Editing a minibinder against a Burkholderiaceae phage family protein

The surface covered by this binder was a patchwork of loops and short helical stretches, with an exposed tryptophan, several prolines, a phenylalanine and some acidic side chains. It belonged to a phage family protein from Burkholderiaceae, of which the sequence here may be just one domain. All structures and outcomes came from computation, and none was confirmed by experiment.

The target sequence: MNDNDIEREIRAKGKTAARVTPTDIEASIEHEVYFTAAEGVAGESIGKPSWISPPSLALLTFCVLVLRNGFTVTGESACASPENFDAEIGRKIARQNAVAKIWRLEGYLLKQRLYEGR

The starting design, a helical minibinder of 94 residues: SEEEEREIGREAAEGLVRFFVELNGIDPDEAREAIREAALEIDPDAEDIDAALKDFAKRVAERLGLPPSAEAMFAYLRSFGEHRARAMLRYLQQ

Structure prediction before any mutation:
């Protein structure tokens, strides 16, 4: 069940007092970047003697989200076997894992704002 | 230099052999043979290097009986960068 499925149930049940929504989460994201760990090693290796990464790093995908306030969150996706690697799926899973961190941050921030408004 | 270019190509080729040995358990000599044979069919001066490397990865994976590994191999090849990938192909064709 994804965030959109849960959002539909929340609205159908009328549970819409102050809350963080999937729209709020997406609105907070300014930039998305993706790379595999192998690509990161290649970039870091400029000017160094060794440039070849261990092959398994090609199976590890990172997503970095930059929020509009400049804060960053990361998410990762890895597969054990090269036969299961799919670059698009890896990026989607990595993004979902990064977005999960934003939900926690925004929920805390909302709770703090409500607390301060007492 | 030409010698530096060949060394870059050799190192990249060795990395690719290592990919199949470490991730698929392929015999190193079998991997080298499949990689060299596939490289003969690829233009190292192709304008669209990503398309050429994708085709190369498919050909190697097919020769090794590992078609599902082609996408991971391509992702690894892309991490080499254009210069090293072309050097690798030229090295393999010698």
């Amino acid at each position: 069940m994804n965030d959109n499925d849960i959002e539909r149930e929340i609205r159908a049940k009328g549970k819409t007092a102050a809350r963080v929504t999937p729209t709020d989460i997406e609105a907070s994201i300014e930039h998305e970047v993706y790379f595999t760990a192998a690509e990161g090693v290649a970039g870091e290796s400029i000017g160094k003697p060794s440039w070849i990464s261990p092959p398994s790093l090609a199976l590890l995908t990172f997503c970095v989200l930059v929020l509009r306030n400049g804060f960053t969150v990361t998410g990762e996706s890895a597969c054990a076997s090269p036969e299961n690697f799919d670059a698009e799926i890896g990026r989607k899973i990595a993004r979902q894992n990064a977005v999960a961190k934003i939900w926690r941050l925004e929920g805390y921030l909302l709770k703090q704002r409500l607390y301060e408004g007492r | 230099s030409e010698e530096e270019e060949r060394e870059i190509g050799r190192e990249a080729a060795e990395g690719l052999v290592r990919f199949f040995v470490e991730l698929n358990g392929i015999d190193p000599d079998e991997a080298r043979e499949a990689i060299r044979e596939a490289a003969l069919e690829i233009d190292p001066d192709a304008e669209d290097i990503d398309a050429a490397l994708k085709d190369f990865a498919k050909r190697v994976a097919e020769r090794l009986g590992l078609p599902p590994s082609a996408e991971a191999m391509f992702a690894y090849l892309r991490s080499f960068g254009e210069h090293r990938a072309r050097a690798m192909l030229r090295y393999l064709q010698q």

The binder's first helix lay against target Trp51 and Pro55, while its fourth ran from target Glu83 and Phe85 toward Ile52. Each candidate carried one binder edit and was compared with the parent sequence, meaning the best design up to that point.

With the edit of leucine 23 to threonine, predicted affinity fell sharply. Binder Leu23 had rested against target Pro55, Ser56 and Pro82, and with threonine the binder could not be placed reliably. A shorter, more polar side chain probably could not span that patch.

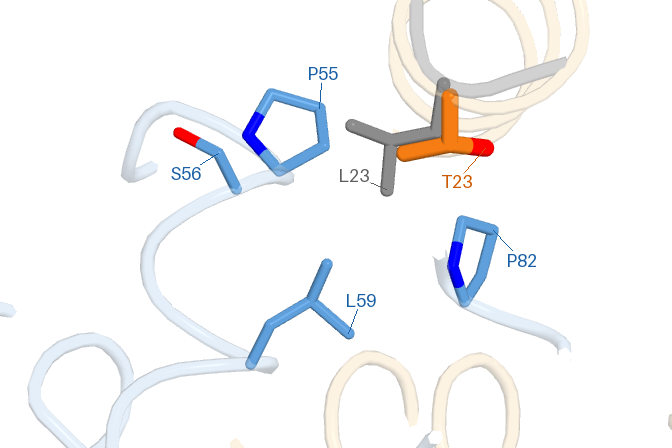
Leucine 23 to threonine, overlaid on the earlier pose near target Pro55, Ser56 and Pro82, with the old side chain gray, the new one orange and target residues blue. Dashes in these pictures mark polar contacts in a single prediction; the text goes by what most predictions agree on, which may be fewer bonds.

For alanine 75 to serine, the computed consequence was no real difference. Serine kept alanine's contact with target Phe85 and added a hydrogen bond to the backbone of target Ala58. Losses elsewhere, including the bond from binder Asn24 to target Glu83, may have offset that gain. The parent sequence kept its alanine.

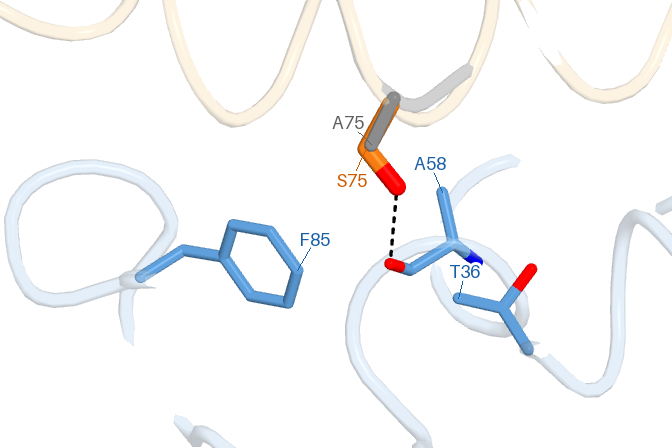
Alanine 75 to serine, with target Thr36, Ala58 and Phe85.

Then came glutamate 22 to glutamine, and modelled binding worsened. Binder Glu22 had leaned on target Pro55, whereas the glutamine version had no dependable binding arrangement. The two side chains are similar in shape, so the lost charge may have mattered, although the contacts showed no charged partner.

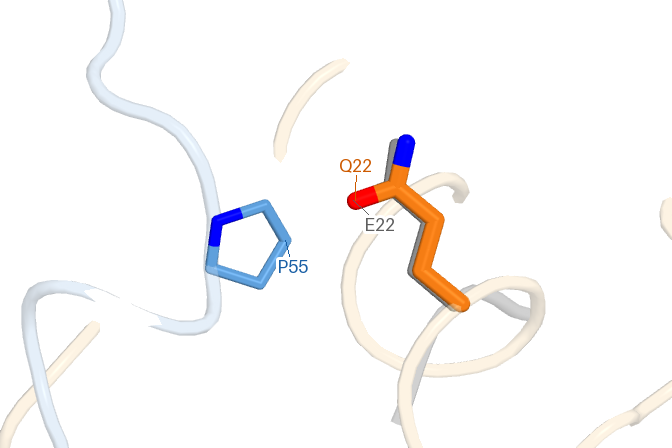
Glutamate 22 to glutamine, beside target Pro55.

Relative to the parent sequence, glutamate 22 to methionine seemed to disfavor the predicted complex. A greasy side chain might suit target Pro55, yet the binder's placement became uncertain. Both replacements had removed the acid, perhaps unsettling the binder's own helix.

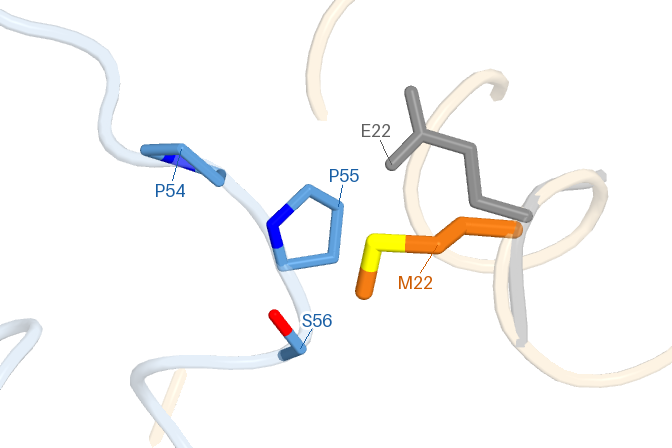
Glutamate 22 to methionine, overlaid on the earlier pose near target Pro54, Pro55 and Ser56.

It seemed that leucine 23 to valine left expected affinity far lower. No trustworthy complex emerged, even though valine is nonpolar. Like threonine, it is short and branches close to the backbone, which suggested that leucine's reach toward target Pro55 and Pro82, or its comfort in a helix, was what counted.

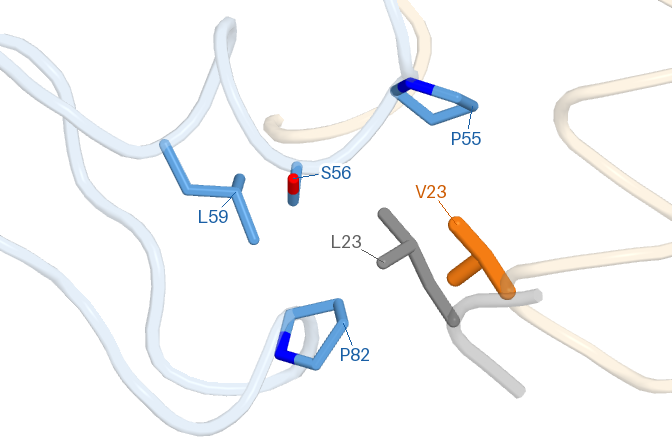
Leucine 23 to valine, with target Pro55, Ser56, Leu59 and Pro82.

Given phenylalanine 19 to leucine, affinity was predicted to drop steeply. Binder Phe19 had lain against target Pro55, and with leucine the docking was unresolved. Aromatic faces pack well on proline rings, and a smaller aliphatic group was probably a poor substitute.

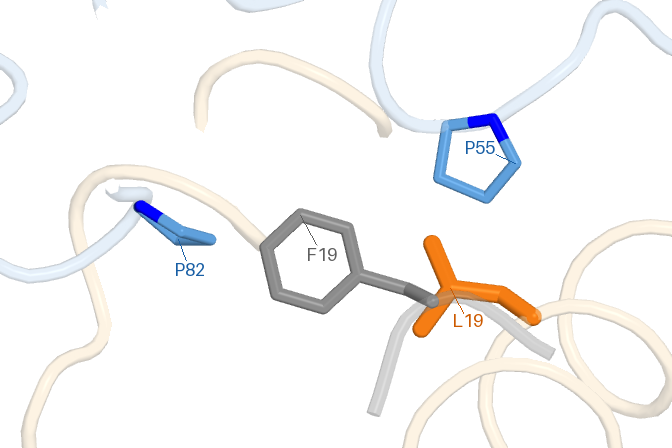
Phenylalanine 19 to leucine, near target Pro55 and Pro82.

Tyrosine 76 to leucine brought a loss in computed binding. Binder Tyr76 had hydrogen-bonded to the backbone of target Ser53 while touching Pro55 and Ala58. Leucine, which gave no settled complex, had neither the hydroxyl nor the ring for that double job.

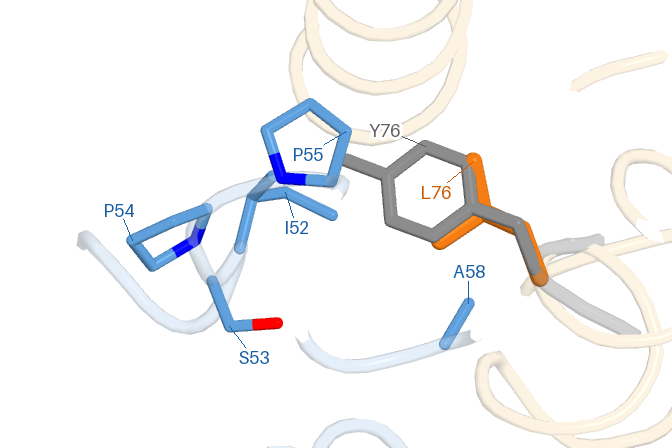
Tyrosine 76 to leucine, with target Ile52, Ser53, Pro55 and Ala58.

When the edit was tyrosine 76 to lysine, modelled binding became much worse, and the binder's position was again in doubt. Lysine can donate hydrogen bonds, but it lacks a ring and would have brought a charge beside nonpolar target Pro55 and Ala58. That may be why it cost more than leucine.

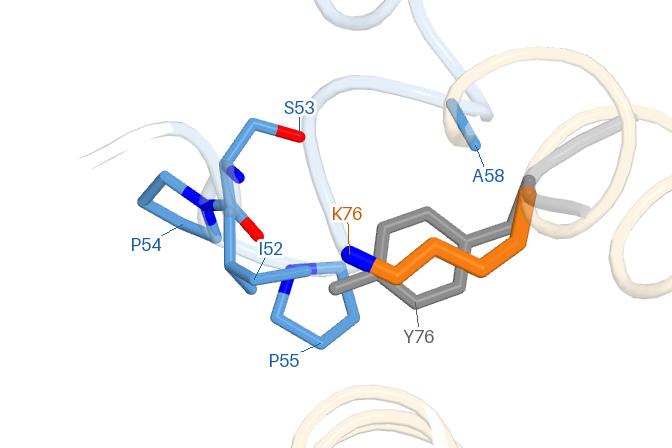
Tyrosine 76 to lysine, overlaid on the earlier pose near target Ser53, Pro55 and Ala58.

Against the parent sequence, leucine 66 to histidine strongly disfavored the computed complex. Binder Leu66 sat in a loop without lasting contact with the target, so the contacts did not explain why the histidine version docked unreliably. The leucine may have supported the binder's own fold.

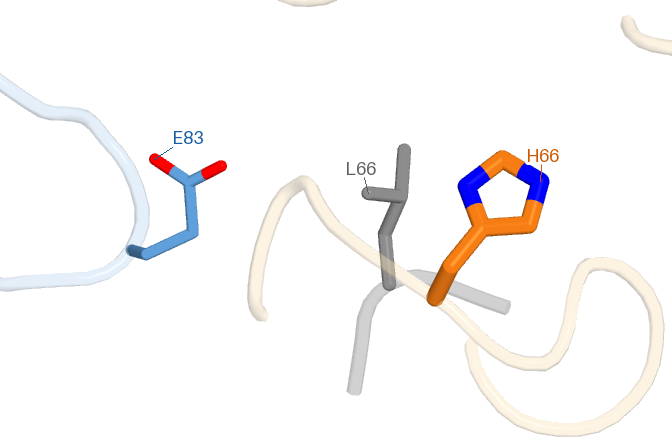
Leucine 66 to histidine, with target Glu83.

Glutamate 71 to tyrosine appeared to leave predicted affinity much lower. Binder Glu71 had touched target Phe85 and Asp86 and hydrogen-bonded to the backbone of Ala87. Tyrosine removed the like charge next to Asp86 but yielded no convincing complex, suggesting that the backbone bond outweighed any repulsion, or that the ring did not fit.

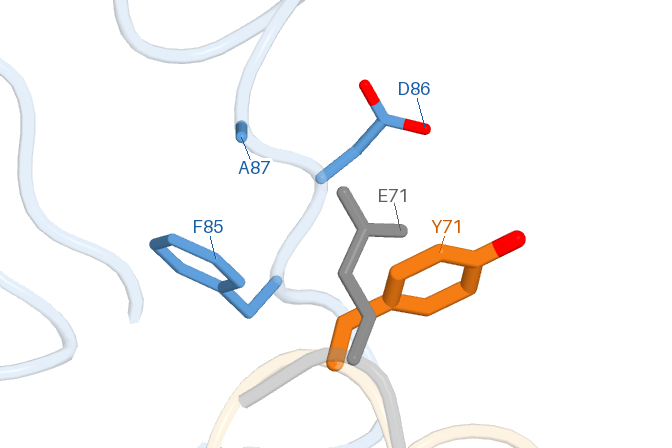
Glutamate 71 to tyrosine, overlaid on the earlier pose near target Phe85, Asp86 and Ala87.

With glutamate 11 to glutamine, expected affinity rose. Glutamate had hydrogen-bonded to target Trp51, whereas glutamine bonded to the backbone of both Pro49 and Trp51 and rested on the tryptophan. An amide can donate to backbone carbonyls as a carboxylate cannot, which probably suited this loop. Binder Ile8 also met target Trp51, and binder Arg84 reached the backbone of target Ala42. This candidate became the parent sequence.

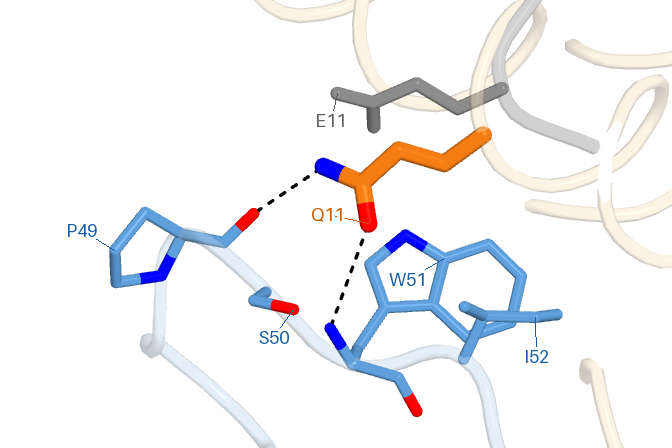
Glutamate 11 to glutamine, with target Pro49, Ser50, Trp51 and Ile52.

For alanine 75 to tryptophan, the modelled result was a loss. The large ring retained the contact with target Phe85 and extended to Ala87, but binder Ile8 left target Trp51, and binder Gln11 lost its bond to that residue's backbone. Bulk here may have shifted the binder enough to loosen a distant grip.

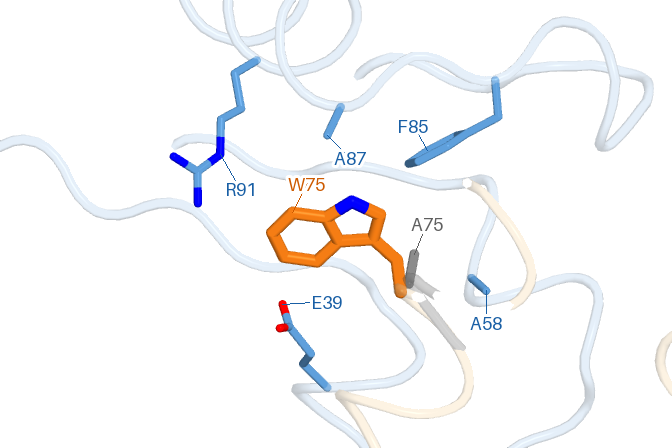
Alanine 75 to tryptophan, with target Ala58, Phe85 and Ala87.

Then came proline 68 to arginine, and predicted binding improved. In the parent sequence, this proline in the fourth helix had no persistent contact with the target. Arginine lay along target Glu83 and formed a salt bridge with it, plausibly more than repaying the lost bond between binder Asn24 and the same glutamate. Arg68 was carried forward alongside Gln11.

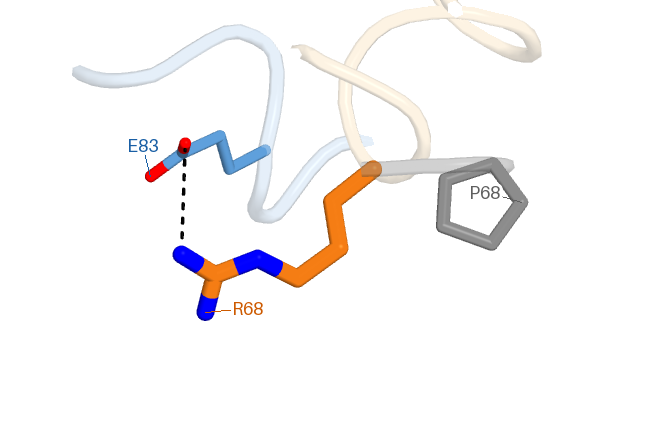
Proline 68 to arginine, with the old binder overlaid on the new pose beside target Glu83.

Compared with that parent sequence, alanine 72 to phenylalanine heavily disfavored the modelled complex. Binder Ala72 had nestled against target Pro82 and Phe85, and with phenylalanine no credible placement was found. There was probably little room for more than a methyl group.

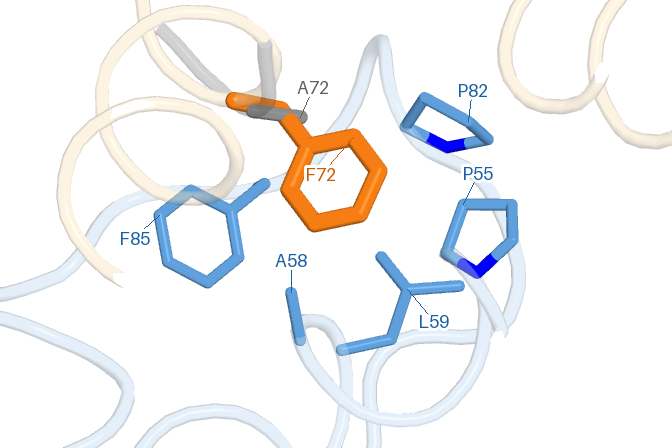
Alanine 72 to phenylalanine, with target Pro55, Pro82 and Phe85.

It seemed that glutamine 11 to phenylalanine left computed affinity lower. The ring touched only target Ser50, giving up glutamine's backbone bonds and its contacts with Trp51 and Ile52. Binder Ile8, Ala12 and Phe80 all lost hold of target Trp51 as well. This loop apparently preferred a neutral hydrogen-bonding partner to either an acid or a ring.

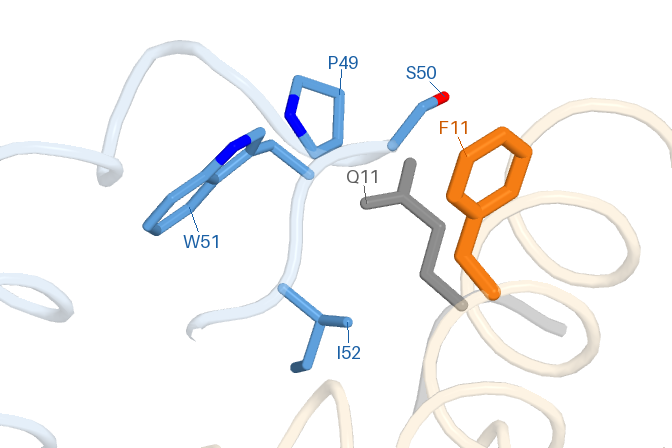
Glutamine 11 to phenylalanine, with target Pro49, Ser50, Trp51 and Ile52.

Given alanine 75 to isoleucine, affinity was expected to decrease. Isoleucine added target Thr36 to the existing Phe85 contact, but binder Gln11 lost its backbone bonds and binder Ile8 slipped off target Trp51. This echoed tryptophan and, with serine tolerated, pointed to a size limit.

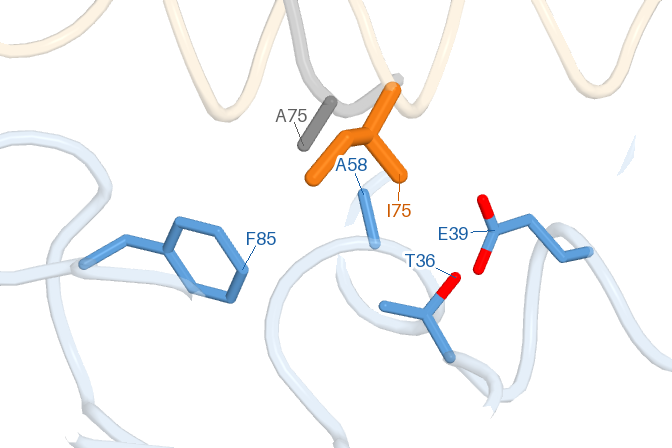
Alanine 75 to isoleucine, with target Thr36, Ala58 and Phe85.

Alanine 12 to glycine brought a gain in predicted binding. Alanine had pressed on target Trp51, while glycine only grazed Trp51 and Ile52. However, the backbone of binder Ile8 now hydrogen-bonded to target Trp51, and binder Arg84 bonded to target Ser45. Removing the methyl group may have let the tryptophan settle closer to the helix. The edit was kept.

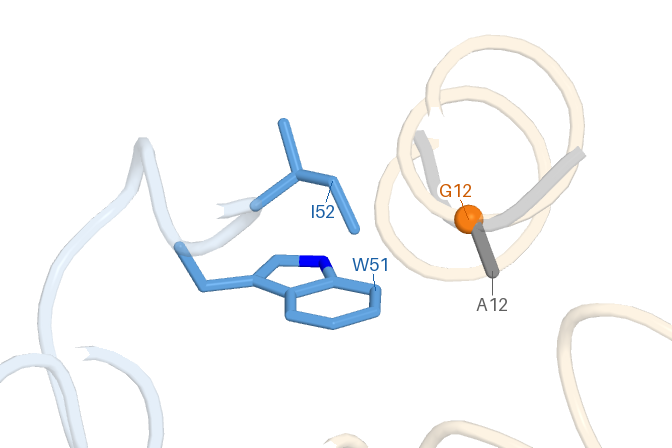
Alanine 12 to glycine, with target Trp51 and Ile52.

The best design overall thus combined Gln11, Gly12 and Arg68. Its predicted binding was far better than that of the starting design, and its interface was modelled with confidence.

The final sequence: SEEEEREIGRQGAEGLVRFFVELNGIDPDEAREAIREAALEIDPDAEDIDAALKDFAKRVAERLGLPRSAEAMFAYLRSFGEHRARAMLRYLQQ

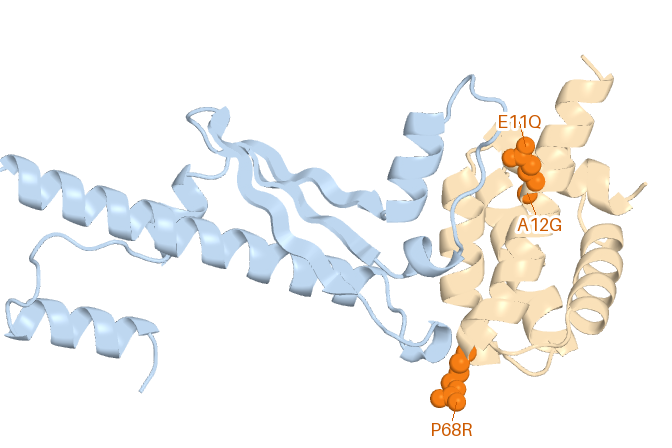
The whole final complex, with the target pale blue, the binder pale orange and the side chains that differ from the start as orange spheres.

So what did this target want? Around its Trp51 loop, the predictions favored an amide at binder position 11 and glycine at 12, with binder Ile8, Phe80 and Arg84 completing the enclosure. Around target Pro55, they favored aromatic rings at binder 19 and 76, the latter with a hydroxyl for the target backbone, and leucine's reach at 23. Toward target Pro82 through Ala87, they favored small side chains at binder 72 and 75, arginine at 68 opposite target Glu83, and glutamate at 71 despite the nearby acid. They argued against bulk at binder 11, 72 or 75 and short branched residues at 23, and for leaving binder Glu22 and Leu66 alone, even though their contacts gave little hint of their value.